# A minibinder interface on 3-dehydroquinate synthase

An arginine near the end of a helix, offering both a positive charge and a long aliphatic stem, marks this site on 3-dehydroquinate synthase from Thermoplasma volcanium. The starting binder is an 80-residue miniprotein with two helices and a strand.

Target sequence: MDTQRFVITMNGDNISFIVGDNAINHLSEEAGKYDSIVIMISKTVEEMYANHIPDVGSFGNSVVKISLNDGESLKSLRNYQKIVKVLLERKVDRRSLLVYIGGGTVGDLAGFVASTYKRGVMMIAVPTTLLAQVDSSIGGKNGLDFSDVKNVIGTFYNPYMVIDDTVFLKNNSFIIREGMSEVIKYAIISGGDMYDTLNRCSIDNFDACATNIIKLSVKIKSEIVNRDFYDRTGIRSVLNLGHTIAHGIEGATKGSISHGKAVATGMLVEAHIGEKYGNTNHEVIEAIRDLMKRYGIEELNLKEIGPGNILRYISNDKKIMEGYINMPVPSEIGKVITMKATERMISDGINTFIKENDAS

Starting binder: LTPEELRNNLIESALMQALSSADDVLWDLEEYAFEHGGDDPIVQQGISDTKKIIRALEAGLKVVAEASKGKVSILNVSIN

Predicted structure:
Amino acid sequence: MDTQRFVITMNGDNISFIVGDNAINHLSEEAGKYDSIVIMISKTVEEMYANHIPDVGSFGNSVVKISLNDGESLKSLRNYQKIVKVLLERKVDRRSLLVYIGGGTVGDLAGFVASTYKRGVMMIAVPTTLLAQVDSSIGGKNGLDFSDVKNVIGTFYNPYMVIDDTVFLKNNSFIIREGMSEVIKYAIISGGDMYDTLNRCSIDNFDACATNIIKLSVKIKSEIVNRDFYDRTGIRSVLNLGHTIAHGIEGATKGSISHGKAVATGMLVEAHIGEKYGNTNHEVIEAIRDLMKRYGIEELNLKEIGPGNILRYISNDKKIMEGYINMPVPSEIGKVITMKATERMISDGINTFIKENDAS
Amino acid sequence: LTPEELRNNLIESALMQALSSADDVLWDLEEYAFEHGGDDPIVQQGISDTKKIIRALEAGLKVVAEASKGKVSILNVSIN
């Protein structure tokens, strides 16, 4: 087995990571330490990977398996209530293990259940998308949506083990591209080994690079999160590079544009804002664009989406307290700063991106 | 699994699935009542009847739990 194992300390918690092909095979031994096990699994993953996922009957004395439909609508109080009812009916106690197997929406719901059920149960994360492996599963943020407001109900709660099995990524270029938008973000934030690694790899040889890309991503995000675990000081906000514009894109398209595509183009737009109004070197724009091409991430046509619609959703979603938004922008490869961005500055950045995209 | 264990798992899973569906109906009726003024007698009868169904399913689950007491089992539930 070609797996790497390491420990990350996050907010005083030691979190064990197992990364690589067939890493999920370590789940049976760990789960076997528990008399009662809850499996929260993506129905899609369960169906596609039935022969890869260990037989739940081999885990221990009592198993509750809850199959879940992926998607943002999963993250609801209604579904939380249903899950808790199932756990109560099976008399799941505090000494039970909760394992989730799925993407970011399954993970957010599972983490909220694990953190709140009887004031906390032990959790193992098995993220099945690259986005979940490099981003969603790291930092302890779990939660639900309410009244169309994302993540408004939540907790900070870490798993004690994360199993990043790279078999879930094989032959799925969509899943890889979705996660690579956040990995490119980490390369711009940190530079160094991540940036160099991404320039030596590509979408075509991703399988050979996957374990190292995931390990570096976990380390970069964890270092930032550890400085501000509860997200109160602004240090974690550099992780939002690309996300101001991305949220406007996602809102304007009513979710028809994927998160990864939105973030990738959002980083380009935010870099253009930084070049015009901040201290962004033009080299950063070219670096983002070159990495997007290398990993097969297409730039969005913001003219077709409507720059006015994008701006409206940005203004509504991030209500401006003093006429501006604090927005991360890259200044150079390896350095991200926060700048005050007015609605006019954001509009200008979108229009600059559209003008360059039309010249292509 | 033994035939008895398989029988108990199938009944429990079916009753849990039915309970999940009945909870959905109750949620929808209570939400409707909240949004449209909760005095509609037809909606209130629907809420009352759904609660009776839930209690019956919970009673059935207690019977199956007693029948399978002390045995290792796997519960499968789908949440949509």

All structures and effects on binding come from a structure prediction model and are presumably sensible estimates, but none is measured. Each variant is made from, and compared with, the template, meaning the best design so far.

## The binder's strand and first helix

With glutamate in place of Val77 and leucine in place of Ile79, both in the strand, the binder is predicted to bind more weakly. Neither it nor the starting template can be placed reliably on the target, so contacts offer no explanation.

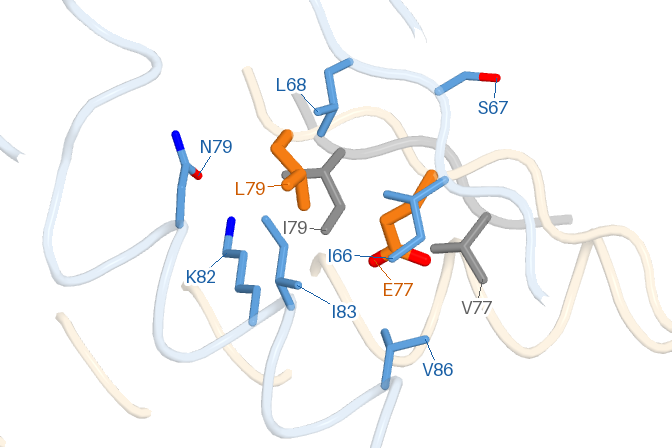
Glutamate in place of Val77 and leucine in place of Ile79 (old side chains gray, new ones orange), with target residues including Ile66, Leu68 and Val86 (blue). In every panel, a dashed line is a polar contact in that particular model; only those that persist from model to model count as bonds in the text.

Serine in place of Asp23, in the first helix, leaves predicted affinity about the same. A negative charge is removed, and the binding mode remains uncertain.

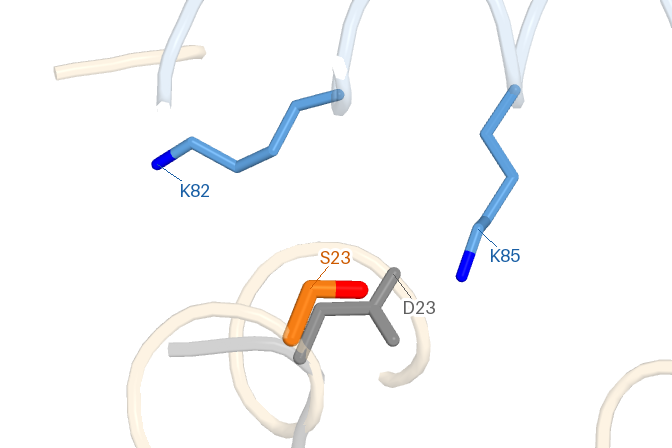
Serine in place of Asp23, with target Lys82 and Lys85.

Isoleucine in place of Leu75, together with asparagine in place of Ile79, is expected to hurt. Making the strand more polar may be the cost, but no dependable model of the complex supports that guess.

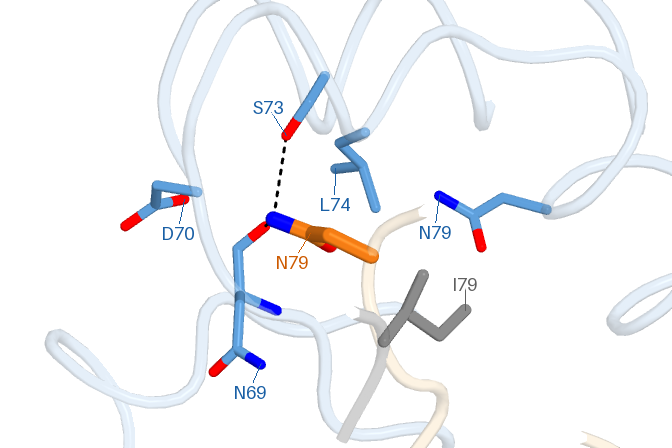
Asparagine in place of Ile79, with the old binder laid onto the new pose and target Asn69, Leu74 and Asn79.

Threonine in place of Ser78 is expected to make little difference. Threonine's β-branched side chain generally suits strands, yet the binder's position stays unresolved.

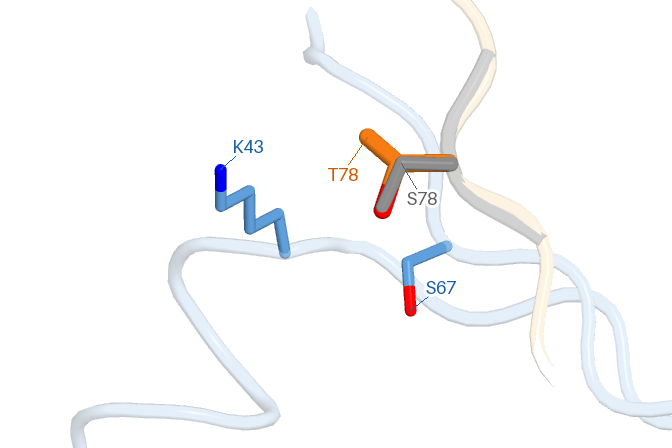
Threonine in place of Ser78, with target Lys43 and Ser67.

Tyrosine in place of Ser20 in the first helix and valine in place of Ser73 in the strand leave predicted affinity essentially unchanged. Both add nonpolar surface without producing a well-defined complex.

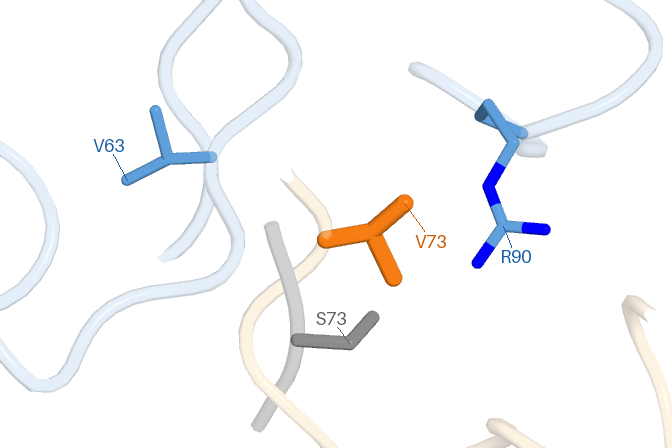
Valine in place of Ser73, with target Val63 and Arg90.

A variant with glutamine in place of Val77 and tryptophan in place of Ile79 is expected to be a weaker binder. Two β-branched strand residues give way to a polar one and a bulky one, but the docking is too uncertain to show why this matters.

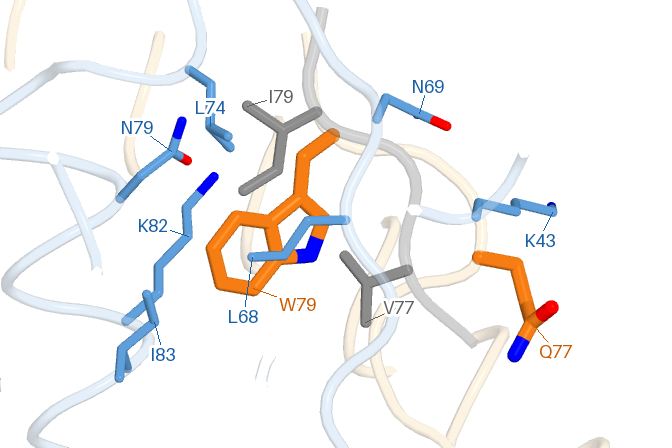
Glutamine in place of Val77 and tryptophan in place of Ile79, with the old binder laid onto the new pose and target Leu68, Lys82 and Ile83.

## The helical face and the adjoining strand

With leucine in place of Ser20, the binder is predicted to bind far more tightly, and this variant becomes the template. The complex is now modelled with confidence: Leu20 rests against Lys82 and Val86 of the target helix, while the binder's strand pairs with a target strand. Valine and the stem of a lysine form a nonpolar patch that leucine can plausibly cover and serine cannot. The earlier tyrosine, though tried alongside another mutation, suggests that size alone is not enough.

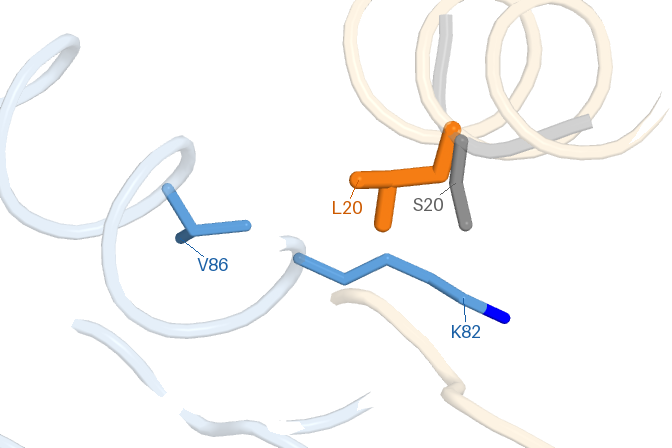
Leucine in place of Ser20, with target Lys82 and Val86.

Valine in place of Leu61 in the second helix, combined with tyrosine in place of Leu75 in the strand, sharply decreases predicted affinity. Position 61 still touches target Glu89. Tyr75 keeps leucine's backbone hydrogen bonds to target Val63 and Lys65 and its contacts with Val64 and Arg90, and also reaches Val86. However, binder Ser73 loses backbone hydrogen bonds to target Asn61 and Arg90. The larger ring may pry up this end of the strand, although the two mutations cannot be separated.

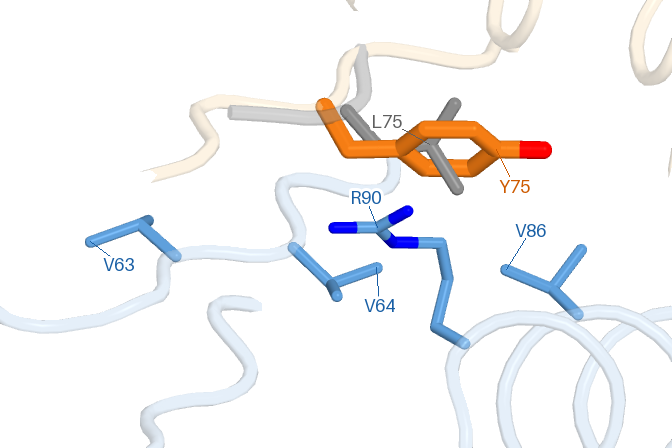
Tyrosine in place of Leu75, with target Val63, Val64, Val86 and Arg90.

Isoleucine in place of Leu20 and glutamate in place of Trp27, both in the first helix, give about the same predicted affinity and are not kept. Ile20 covers the same patch as leucine, consistent with a preference for branched aliphatic side chains. Glu27 gives up tryptophan's contact with target Gln81 but stays against Arg78 and forms a salt bridge with it, perhaps an even trade.

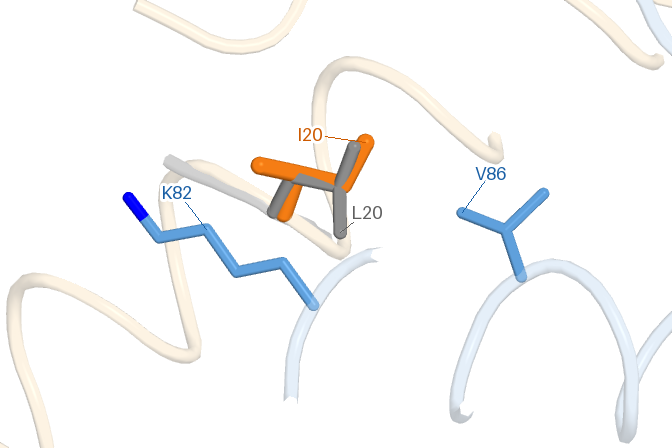
Isoleucine in place of Leu20, with target Lys82 and Val86.

Tyrosine in place of Ile79 is expected to hurt greatly. The isoleucine nestles between the target's strand and helix, among Ile66, Leu68, Asn79, Lys82 and Ile83. Tyrosine keeps most of these neighbors and adds hydrogen bonds to the backbone of Lys82 and Ile83, but loses the contact with Asn79 and the backbone pairing with Asn69. Binder Val77 also leaves target Val86, and binder Asn80 loses hydrogen bonds to target Lys43 and Asn69. The ring is probably too large to fit without disturbing the strand.

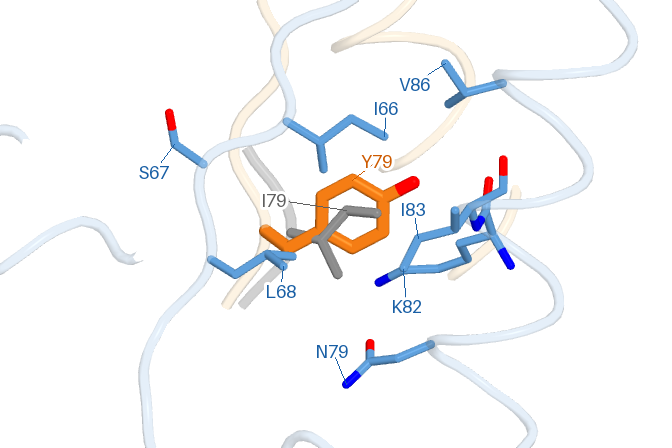
Tyrosine in place of Ile79, with target Ile66, Leu68, Asn79, Lys82 and Ile83.

## The ends of the strand and the flanking helices

Arginine in place of Ser73 increases predicted affinity and joins the template. The backbone still pairs with target Asn61 and Val63, while the side chain exchanges a hydrogen bond to target Arg90 for packing against it. Arginines can lie together despite their like charges, and the added contact may outweigh the repulsion. Nearby gains could also contribute: binder Val72 now meets target Asn61, and binder Asn76 hydrogen-bonds to target Lys65.

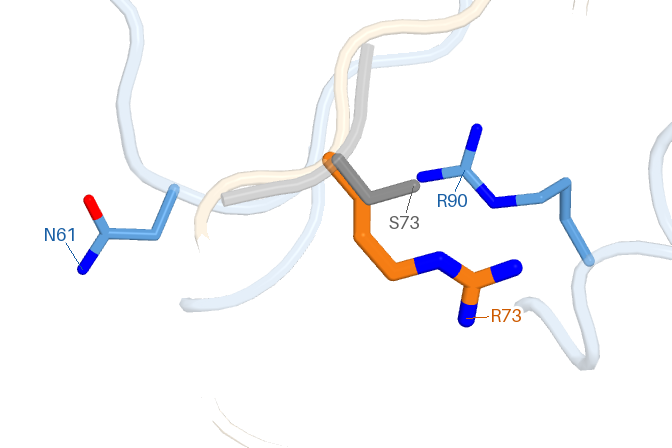
Arginine in place of Ser73, with target Asn61 and Arg90.

With tyrosine in place of Met16, in the first helix, the design is predicted to bind more weakly. Tyrosine keeps methionine's contacts with target Val86 and Glu89 and adds a hydrogen bond to the backbone of Lys85. Yet binder Leu19 loses target Lys85 and Glu89, and binder Leu20 loses Val86, suggesting that the ring holds its neighbors away from the target.

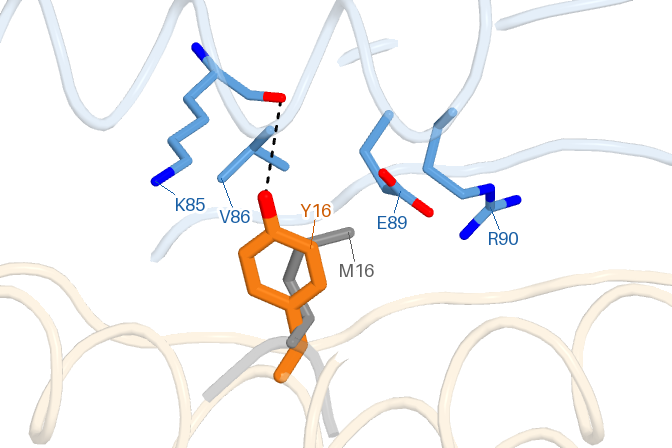
Tyrosine in place of Met16, with target Lys85, Val86, Glu89 and Arg90.

Methionine in place of Ile54 in the second helix and lysine in place of Val72 in the loop before the strand are together expected to help, and both are carried forward. Met54 only grazes target Lys85, where isoleucine has no consistent contact. Lys72 stays against target Asn61 and adds a hydrogen bond to the backbone of Gly57, a natural role for a long side chain ending in an amine. That bond is a plausible source of the gain, but neither mutation is tried alone.

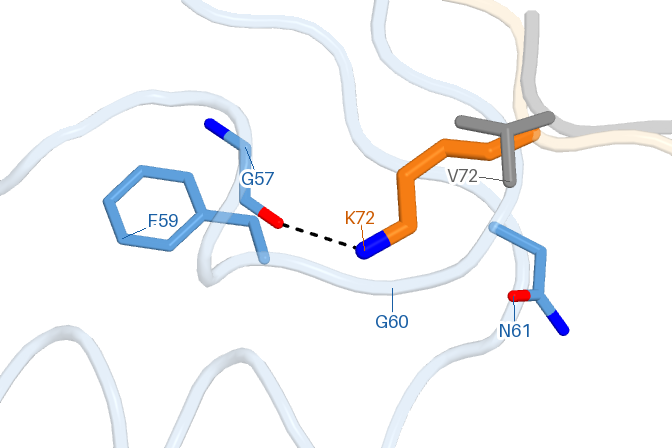
Lysine in place of Val72, with target Gly57, Phe59, Gly60 and Asn61.

With glutamine in place of Asn76 and asparagine in place of Ile79, the design is expected to be a much weaker binder. Gln76 loses the hydrogen bond to target Lys65 and merely brushes it and Glu46. The new asparagine keeps backbone pairing with target Ser67, but of isoleucine's packing partners only Leu68 remains. Underfilling this largely nonpolar pocket is a likely cost, though Gln76 may share the blame.

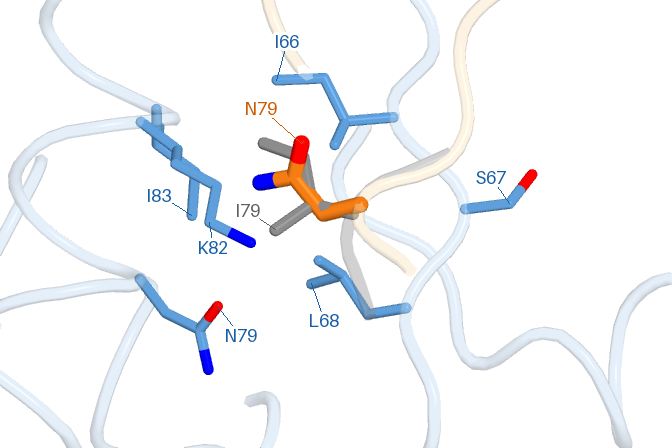
Asparagine in place of Ile79, with target Ile66, Ser67, Leu68 and Ile83.

Alanine in place of Met16 has little effect on predicted affinity, so the template keeps methionine. The contacts with target Val86 and Glu89 disappear, while binder Asp23 gains a salt bridge with target Lys85. Given the tyrosine result, this position seems to tolerate a smaller side chain better than a bulkier one.

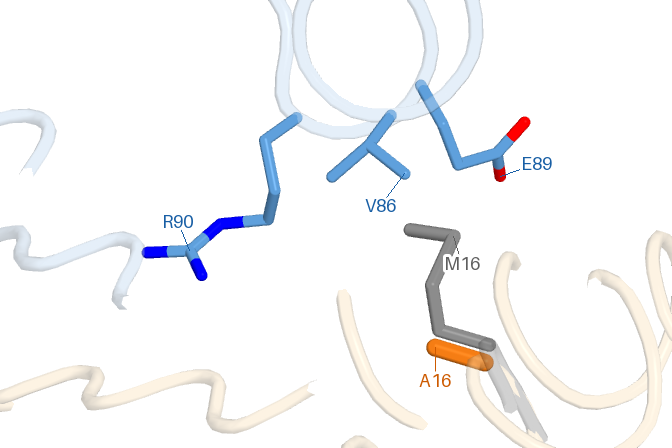
Alanine in place of Met16, with target Val86, Glu89 and Arg90.

## The interface as a whole

The best design carries Leu20, Met54, Lys72 and Arg73, and is predicted to bind far more tightly than the starting binder.

Its sequence: LTPEELRNNLIESALMQALLSADDVLWDLEEYAFEHGGDDPIVQQGISDTKKIMRALEAGLKVVAEASKGKKRILNVSIN

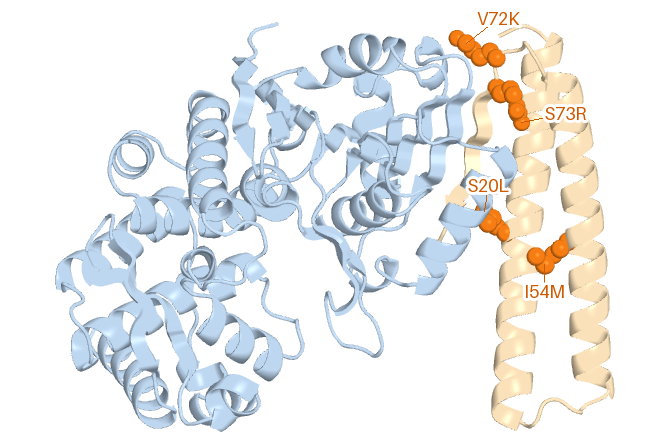
The final complex, with the target pale blue, the binder pale orange and side chains that differ from the start as orange spheres.

The predictions favor a binder that pairs a strand with the target backbone from Asn61 to Ser67 and lays a helix along target Arg78 to Arg90. On that binder helix, position 20 calls for leucine or probably isoleucine against target Lys82 and Val86. Acidic binder residues complement the surrounding positive charges: Glu12 meets target Arg90, Asp24 meets Arg78 and Lys82, and Glu58 meets Lys85, although none of these is varied.

On the binder's strand, the predictions favor aliphatic Leu75, Val77 and Ile79, preceded by long basic side chains at positions 72 and 73. Every variant replacing Ile79 is predicted to bind more weakly, though only tyrosine is tried alone. The predictions disfavor aromatic bulk at binder positions 16 and 79, and probably at 75, as well as polar replacements at 77 and 79 in the combinations tried. Here a new hydrogen bond does not appear to repay the loss of neighboring packing or strand pairing.